# Reading a minibinder interface on a LysR-family regulator, one trial at a time

The target is a LysR family transcriptional regulator from Actinomycetes, possibly just one domain of it. Proteins of this family typically bind DNA through a winged helix-turn-helix domain. The binder is an 89-residue minibinder.

Target sequence: MDLNLLKGLDALLEHRSVQDAAAQLGLTQPAVSRILARLRTATGDAILVRAGREMVPTGRALELRDEVRDLVARAESVLAPRRRPRSCDVVARVHRPLPRRVPVGGRADPRTDGG

Starting binder sequence: MNKELLEKAKVFVKALEEDEDFKYDVAGSFGGESAYKYTKKFVEAVENGEEPDEDSLFYAEQMIETLKMQIKRNGKEKFKEERLKVLEQ

The site on the target combines a helical stretch (Gln29, Pro30, Ser33, Arg34, Leu36, Ala37, Arg40) with a strand-and-loop region (Ala46, Leu48, Val49, Arg50, Arg53, Met55). It therefore offers both nonpolar patches and several positive charges. The starting binder met it mainly with helices 2, 3 and 4 and the loop between helices 2 and 3.

Structures and outcomes here are all computed, not measured: each verdict on binding reflects how a structure prediction model rated the modelled interface. "The parent sequence" means the best design up to that point, and every trial was built on it and compared with it.

## 1. Leu16Met

In silico, the Leu16Met variant's affinity declined sharply relative to the parent sequence, which stayed in place. Leu16 sat in the binder's helix 1 and had no steady contact with the target. With Met16, the model could no longer place the binder confidently. The contacts don't explain why such a mild replacement cost so much.

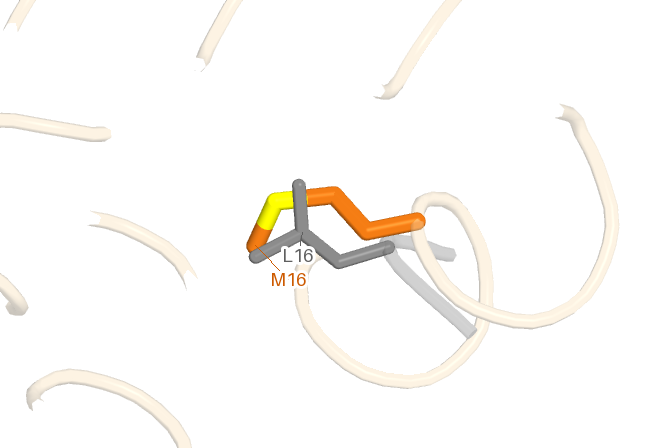
Leu16Met on the binder, with the old side chain in gray and the new one in orange; no target residue is close enough to be drawn. The close-ups each come from a single predicted structure, whose polar contacts are dashed; the text counts only contacts that most of the models share.

## 2. Asp25Tyr, Gly31Tyr and Met69Arg

Asp25Tyr, Gly31Tyr and Met69Arg in the binder: together, predicted to weaken binding to the target severely. The parent sequence was kept. Asp25, in helix 2, had formed a salt bridge with the target's Arg50; Gly31, in the loop, only grazed Val18, Gln29 and Ser33; Met69, in helix 4, packed against Arg40 and Ala46. None of these contacts survived in a dependable pose. Losing the negative charge opposite Arg50 probably hurt, but the trial can't separate the three.

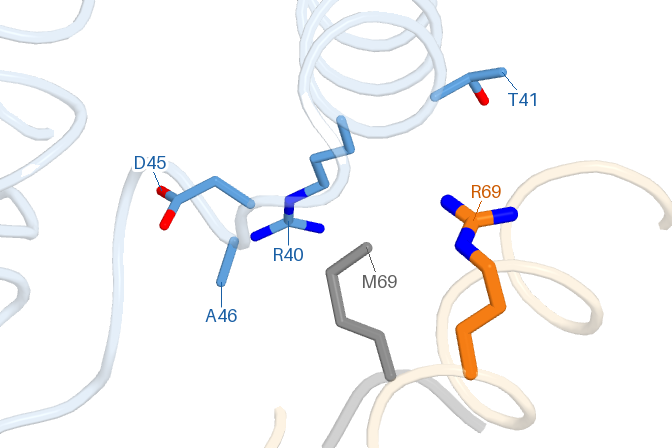
Met69Arg laid onto the earlier design's pose, near target residues Arg40, Thr41, Asp45 and Ala46.

## 3. Gly31Ala, Glu33Phe and Asp55Gly

Gly31Ala, Glu33Phe and Asp55Gly within the binding region of the binder strongly disfavored binding to the target, by the model's reckoning. The parent sequence remained. Gly31 made only slight contact and Glu33, in helix 3, none that lasted. Asp55, in helix 4, did more, packing on the target's Pro30 and forming a salt bridge with Arg34. Glycine has no side chain to do either, a likely contributor to the loss of a confident pose, though the replacements were never separated.

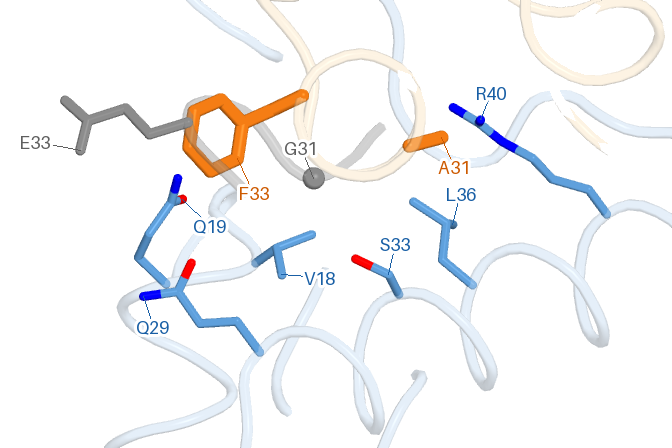
Gly31Ala and Glu33Phe laid onto the earlier design's pose, near target residues Val18, Gln29, Ser33, Leu36 and Arg40.

## 4. Phe58Tyr

Phe58Tyr was predicted to weaken binding greatly, so the parent sequence stood. Phe58, in helix 4, packed against the target's Ser33, Arg34 and Ala37. Tyrosine keeps the aromatic ring and adds a hydroxyl, yet the model lost its confident pose. As this was the only replacement, the effect belongs to it; perhaps the packed spot poorly tolerates the extra polar group.

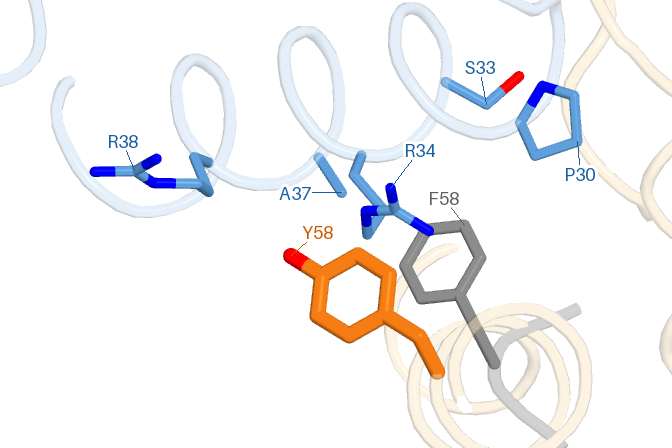
Phe58Tyr in the binder's helix 4, facing target residues Pro30, Ser33, Arg34 and Ala37.

## 5. Glu61Arg

One would expect the Glu61Arg variant, compared with the parent sequence, to bind the target much more weakly. It was not carried forward. Glu61 lay in helix 4 but held no steady target contact, and the replacement left the model without a reliable pose. The side chain went from negative to positive, but no recorded contact shows how that did the damage.

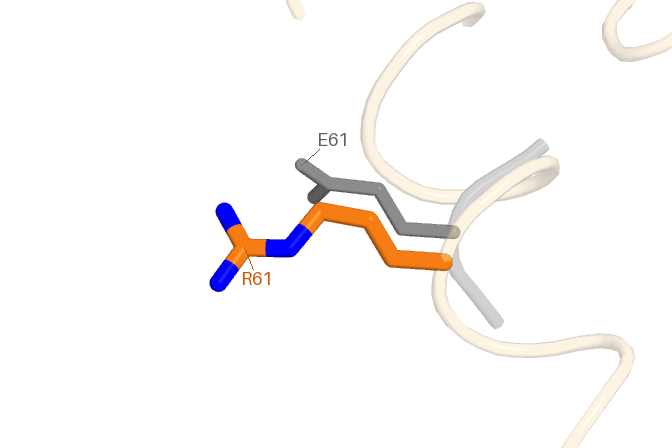
Glu61Arg in the binder's helix 4; no target residue is close enough to be drawn.

## 6. Phe30Tyr

In silico, the Phe30Tyr variant's affinity fell far below that of the parent sequence, which was retained. Phe30, in the loop between helices 2 and 3, packed on the target's Ser33 and Ala37. With Tyr30, the binder had no confident placement. Here too the ring was kept and one hydroxyl added, so that polar group may be what the nonpolar contact could not absorb.

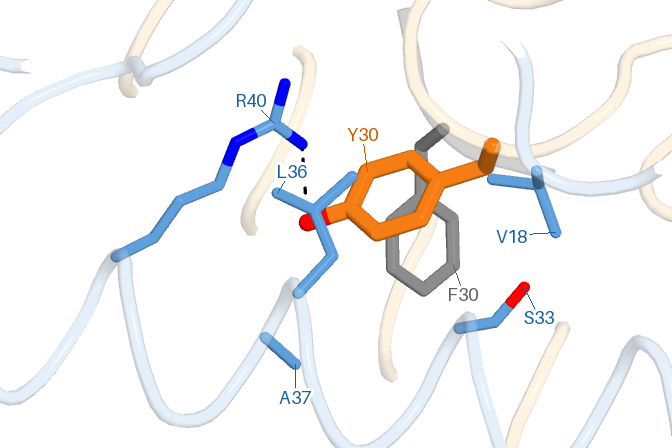
Phe30Tyr in the binder loop, near target residues Val18, Ser33, Leu36, Ala37 and Arg40.

## 7. Ser29Pro, Glu33Met and Arg73Thr

Ser29Pro, Glu33Met and Arg73Thr in the binder: as a set, predicted to weaken binding to the target, though the pose held. The parent sequence stayed. Ser29, in the loop, had a hydrogen bond from its backbone to the target's Arg40; Pro29 gave that up and packed on Leu36 and Met55 instead. Position 33 had no steady contact before or after. Arg73, in helix 4, had packed on Val49, which Thr73 only just reached. The shorter side chain and the lost hydrogen bond may both have counted, in unknown shares.

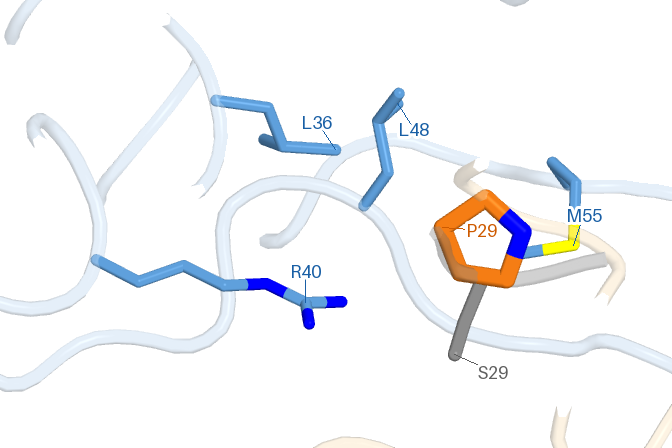
Ser29Pro in the binder loop, near target residues Leu36, Arg40, Leu48 and Met55.

## 8. Met69Lys

Met69Lys within the binding region of the binder strongly disfavored binding to the target, according to the model. The parent sequence was unchanged. Met69 had packed on the target's Arg40 and Ala46, and with Lys69 no trustworthy pose remained. This single replacement put a positive charge where a nonpolar side chain had sat beside an arginine, which plausibly caused repulsion.

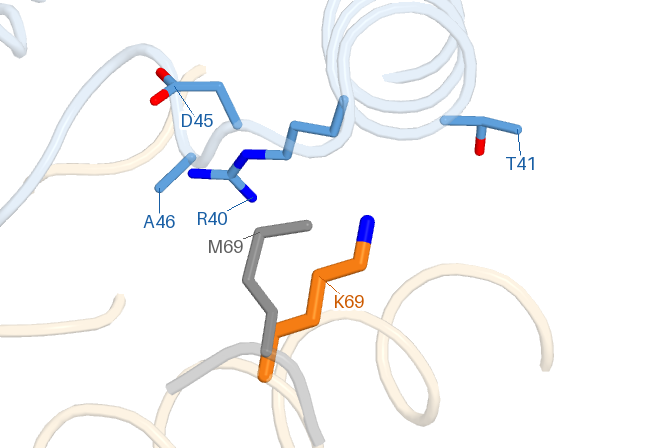
Met69Lys laid onto the earlier design's pose, near target residues Arg40, Thr41, Asp45 and Ala46.

## 9. Phe30Asp, Phe58Tyr and Gln62His

Phe30Asp, Phe58Tyr and Gln62His were together predicted to weaken binding greatly, and the parent sequence stood. Phe30 packed on the target's Ser33 and Ala37, Phe58 on Ser33, Arg34 and Ala37, while Gln62, in helix 4, merely skimmed Ala37. The pose again became unreliable. Phe58Tyr had already been costly alone; a charged aspartate in place of Phe30's aromatic ring probably did not help.

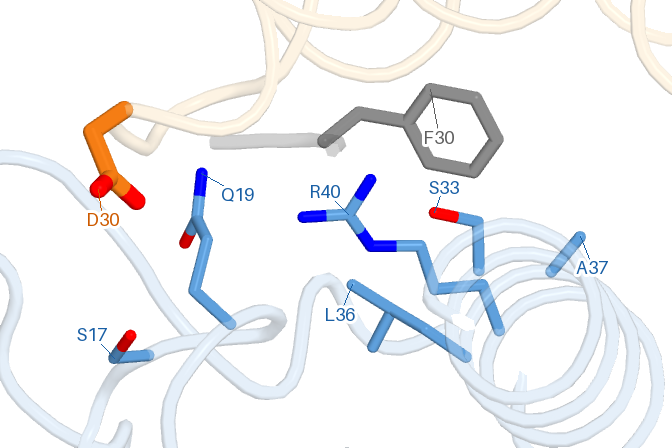
Phe30Asp laid onto the earlier design's pose, near target residues Ser33, Leu36, Ala37 and Arg40.

## 10. Asp21Glu, Ser34Ala and Arg83Tyr

One would expect the variant with Asp21Glu, Ser34Ala and Arg83Tyr, compared with the parent sequence, to bind the target more tightly. All three were carried forward into a new parent sequence. Asp21, in helix 2, had only brushed the target's Arg50, whereas Glu21 formed a salt bridge with it, perhaps thanks to its longer side chain. In helix 3, Ser34's hydrogen bond to Gln29 gave way to packing by Ala34. Position 83, in helix 5, touched nothing steadily either way. The gain belongs to the set, not provably to Glu21.

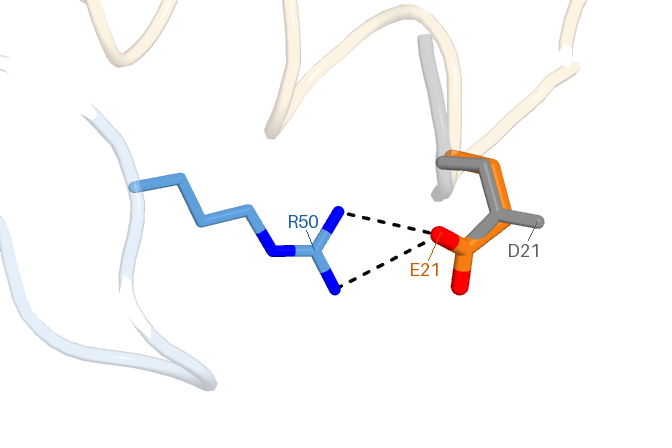
Asp21Glu in the binder's helix 2, facing the target's Arg50.

## 11. Glu21Lys, Asp55Asn and Tyr59Gln

In silico, the affinity of the Glu21Lys, Asp55Asn and Tyr59Gln variant declined steeply relative to the parent sequence, which was kept. Glu21 had a salt bridge with the target's Arg50, and Asp55 one with Arg34 as well as packing on Pro30. Tyr59, in helix 4, packed on Pro30 and Ser33 and hydrogen-bonded to Ser33. No confident pose was left to show replacements for these contacts. Removing two negative charges that faced arginines is a likely factor, but the three changes remain entangled.

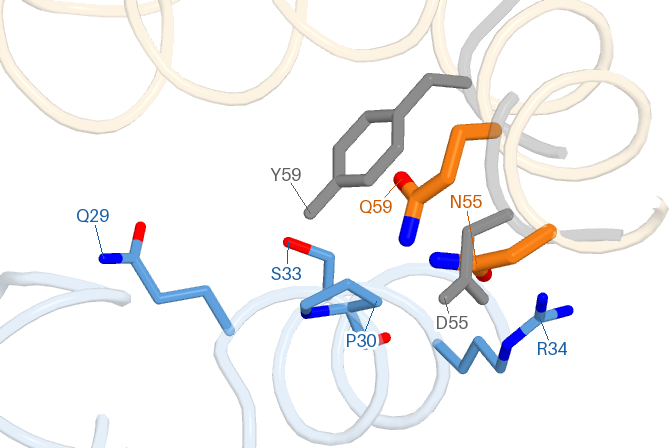
Tyr59Gln and Asp55Asn laid onto the earlier design's pose, near target residues Gln29, Pro30, Ser33 and Arg34.

## 12. Thr66Gln

Thr66Gln in the binder: predicted to strengthen binding to the target. Gln66 joined the parent sequence. Thr66, in helix 4, had barely reached the target's Arg40, while Gln66 hydrogen-bonded to it, plausibly because glutamine is longer and still polar. Nearby, Ser29 exchanged its backbone hydrogen bond to Arg40 for one from its side chain, and also packed on Leu48 and Met55. As the only replacement, Thr66Gln accounts for the predicted gain.

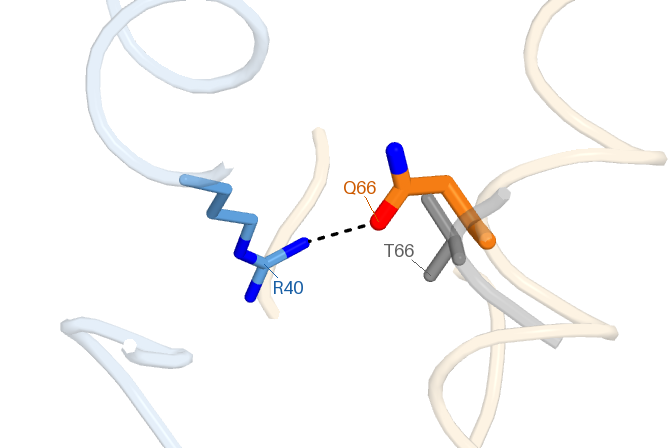
Thr66Gln in the binder's helix 4, facing the target's Arg40.

## 13. Glu21Asp, Gly28Phe and Ala34Ser

Glu21Asp, Gly28Phe and Ala34Ser within the binding region of the binder were predicted to disfavor binding to the target. The parent sequence stayed as it was. Asp21 kept the salt bridge with Arg50, Phe28 at the end of helix 2 gained packing on Met55, and Ser34 swapped packing on Gln29 for a hydrogen bond. Elsewhere, the binder's Arg73 lost its packing on Ala46. The listed contacts don't clearly account for the decline; the added aromatic contact evidently did not make up for it.

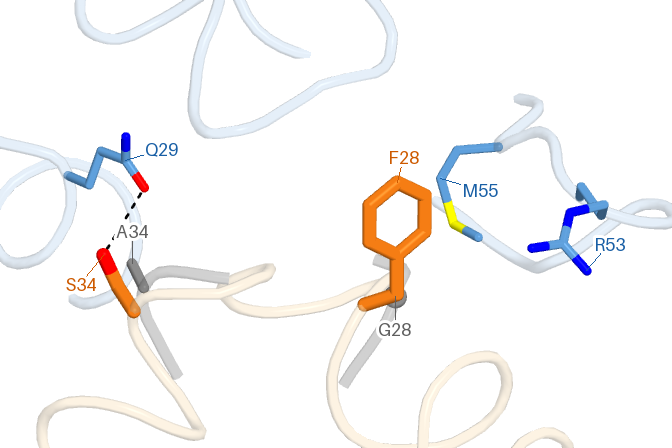
Ala34Ser and Gly28Phe in the binder, near target residues Gln29, Arg53 and Met55.

## 14. Phe30Tyr, Tyr38Val and Phe58Leu

Phe30Tyr, Tyr38Val and Phe58Leu were jointly predicted to weaken binding greatly, leaving the parent sequence in place. By now Phe30 packed on the target's Ser33, Leu36 and Ala37, with a backbone hydrogen bond to Ser33. Tyr38, in helix 3, packed on Pro30, and Phe58 on Ser33 and Arg34. The model found no dependable pose. Phe30Tyr had failed alone in the earlier background; losing two more aromatic rings may have added to the damage.

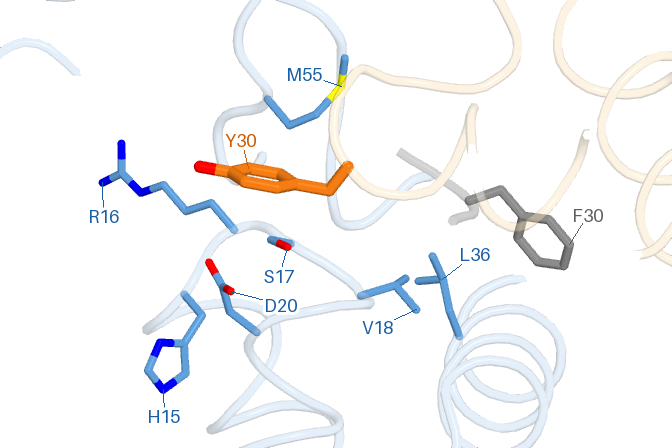
Phe30Tyr laid onto the earlier design's pose, near target residues Val18, Leu36 and Met55.

## 15. Glu21Ile, Asp25Gln and Met69Gln

One would expect the variant with Glu21Ile, Asp25Gln and Met69Gln, compared with the parent sequence, to bind the target much more weakly. None was carried forward. Glu21 and Asp25 both formed salt bridges with the target's Arg50, and Met69 packed on Arg40 and Ala46. Neither isoleucine nor glutamine carries a charge, so Arg50 probably lost both partners at once. With the pose no longer confident, Met69Gln's own share stays unknown.

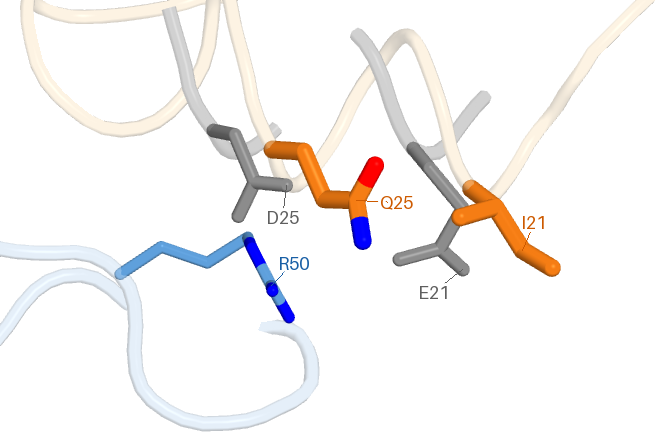
Asp25Gln and Glu21Ile in the binder's helix 2, facing the target's Arg50.

## 16. Tyr38Arg, Glu54Ile and Gln62Asn

In silico, the affinity of the Tyr38Arg, Glu54Ile and Gln62Asn variant dropped far below that of the parent sequence, which remained. Tyr38 packed on the target's Pro30; Glu54, in helix 4, hydrogen-bonded to Arg34 through its backbone; Gln62 made only marginal contact with Ala37. The confident pose disappeared. Swapping an aromatic ring for a charged chain against Pro30 is a plausible cause, but not an isolated one.

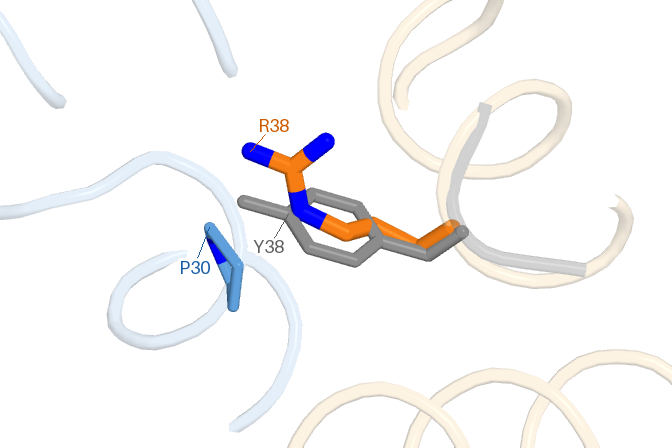
Tyr38Arg laid onto the earlier design's pose, near the target's Pro30.

## 17. Asp25Ser, Tyr38Glu and Phe58Ile

Asp25Ser, Tyr38Glu and Phe58Ile in the binder: as a group, predicted to weaken binding to the target severely. The parent sequence was retained. Asp25 held a salt bridge with the target's Arg50, Tyr38 packed on Pro30, and Phe58 packed on Ser33 and Arg34. All three lost their confident placement. The set removed one charge partner and two aromatic rings, any of which may have mattered.

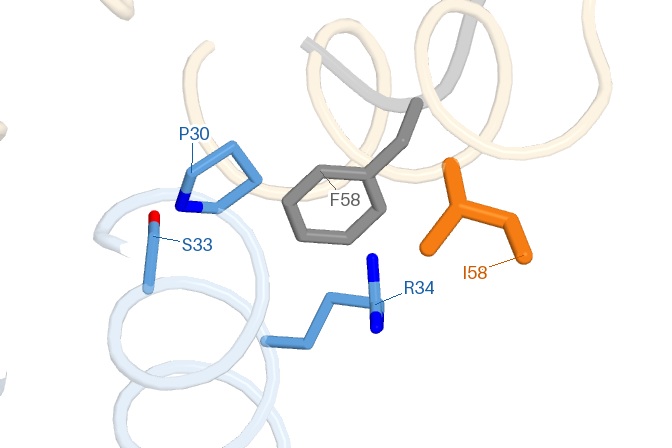
Phe58Ile in the binder's helix 4, near target residues Pro30, Ser33 and Arg34.

## The best design and what this target wants

The overall best was the parent sequence set in trial 12, carrying Asp21Glu, Ser34Ala, Thr66Gln and Arg83Tyr. It was predicted to bind far better than the starting design, with a confident modelled interface.

Final binder sequence: MNKELLEKAKVFVKALEEDEEFKYDVAGSFGGEAAYKYTKKFVEAVENGEEPDEDSLFYAEQMIEQLKMQIKRNGKEKFKEEYLKVLEQ

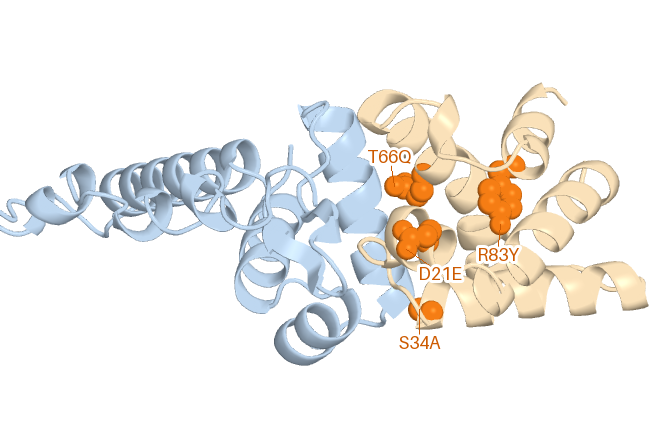
The whole final complex, with the target in pale blue, the binder in pale orange and the side chains that differ from the start as orange spheres.

The predictions favor a nonpolar core ringed by charge and hydrogen bonding. Positions 30 and 58 favor phenylalanine: adding only a hydroxyl was costly at each when tested alone, and the other substitutes failed in company. Position 69 favors methionine beside the target's Arg40 and Ala46; lysine failed alone, and arginine and glutamine failed within groups.

Around that core, the target's arginines favor acidic partners: Glu21 and Asp25 for Arg50, and Asp55 for Arg34. Every trial that removed one of these charges fared much worse, though always alongside other changes. Tyr38 and Tyr59, packed on Pro30, are best left aromatic, with the same caution. Gln66 has the clearest support of any gain, a long polar side chain that reaches Arg40.

The evidence is thinner elsewhere. Ser29 looks better than proline, and Ala34 was part of one improvement, but neither was isolated. What to avoid is a positive charge at position 69, polar additions at positions 30 and 58, and the assumption that residues without target contacts are free to change: Leu16Met and Glu61Arg were each predicted to be very costly, for reasons the contacts don't reveal.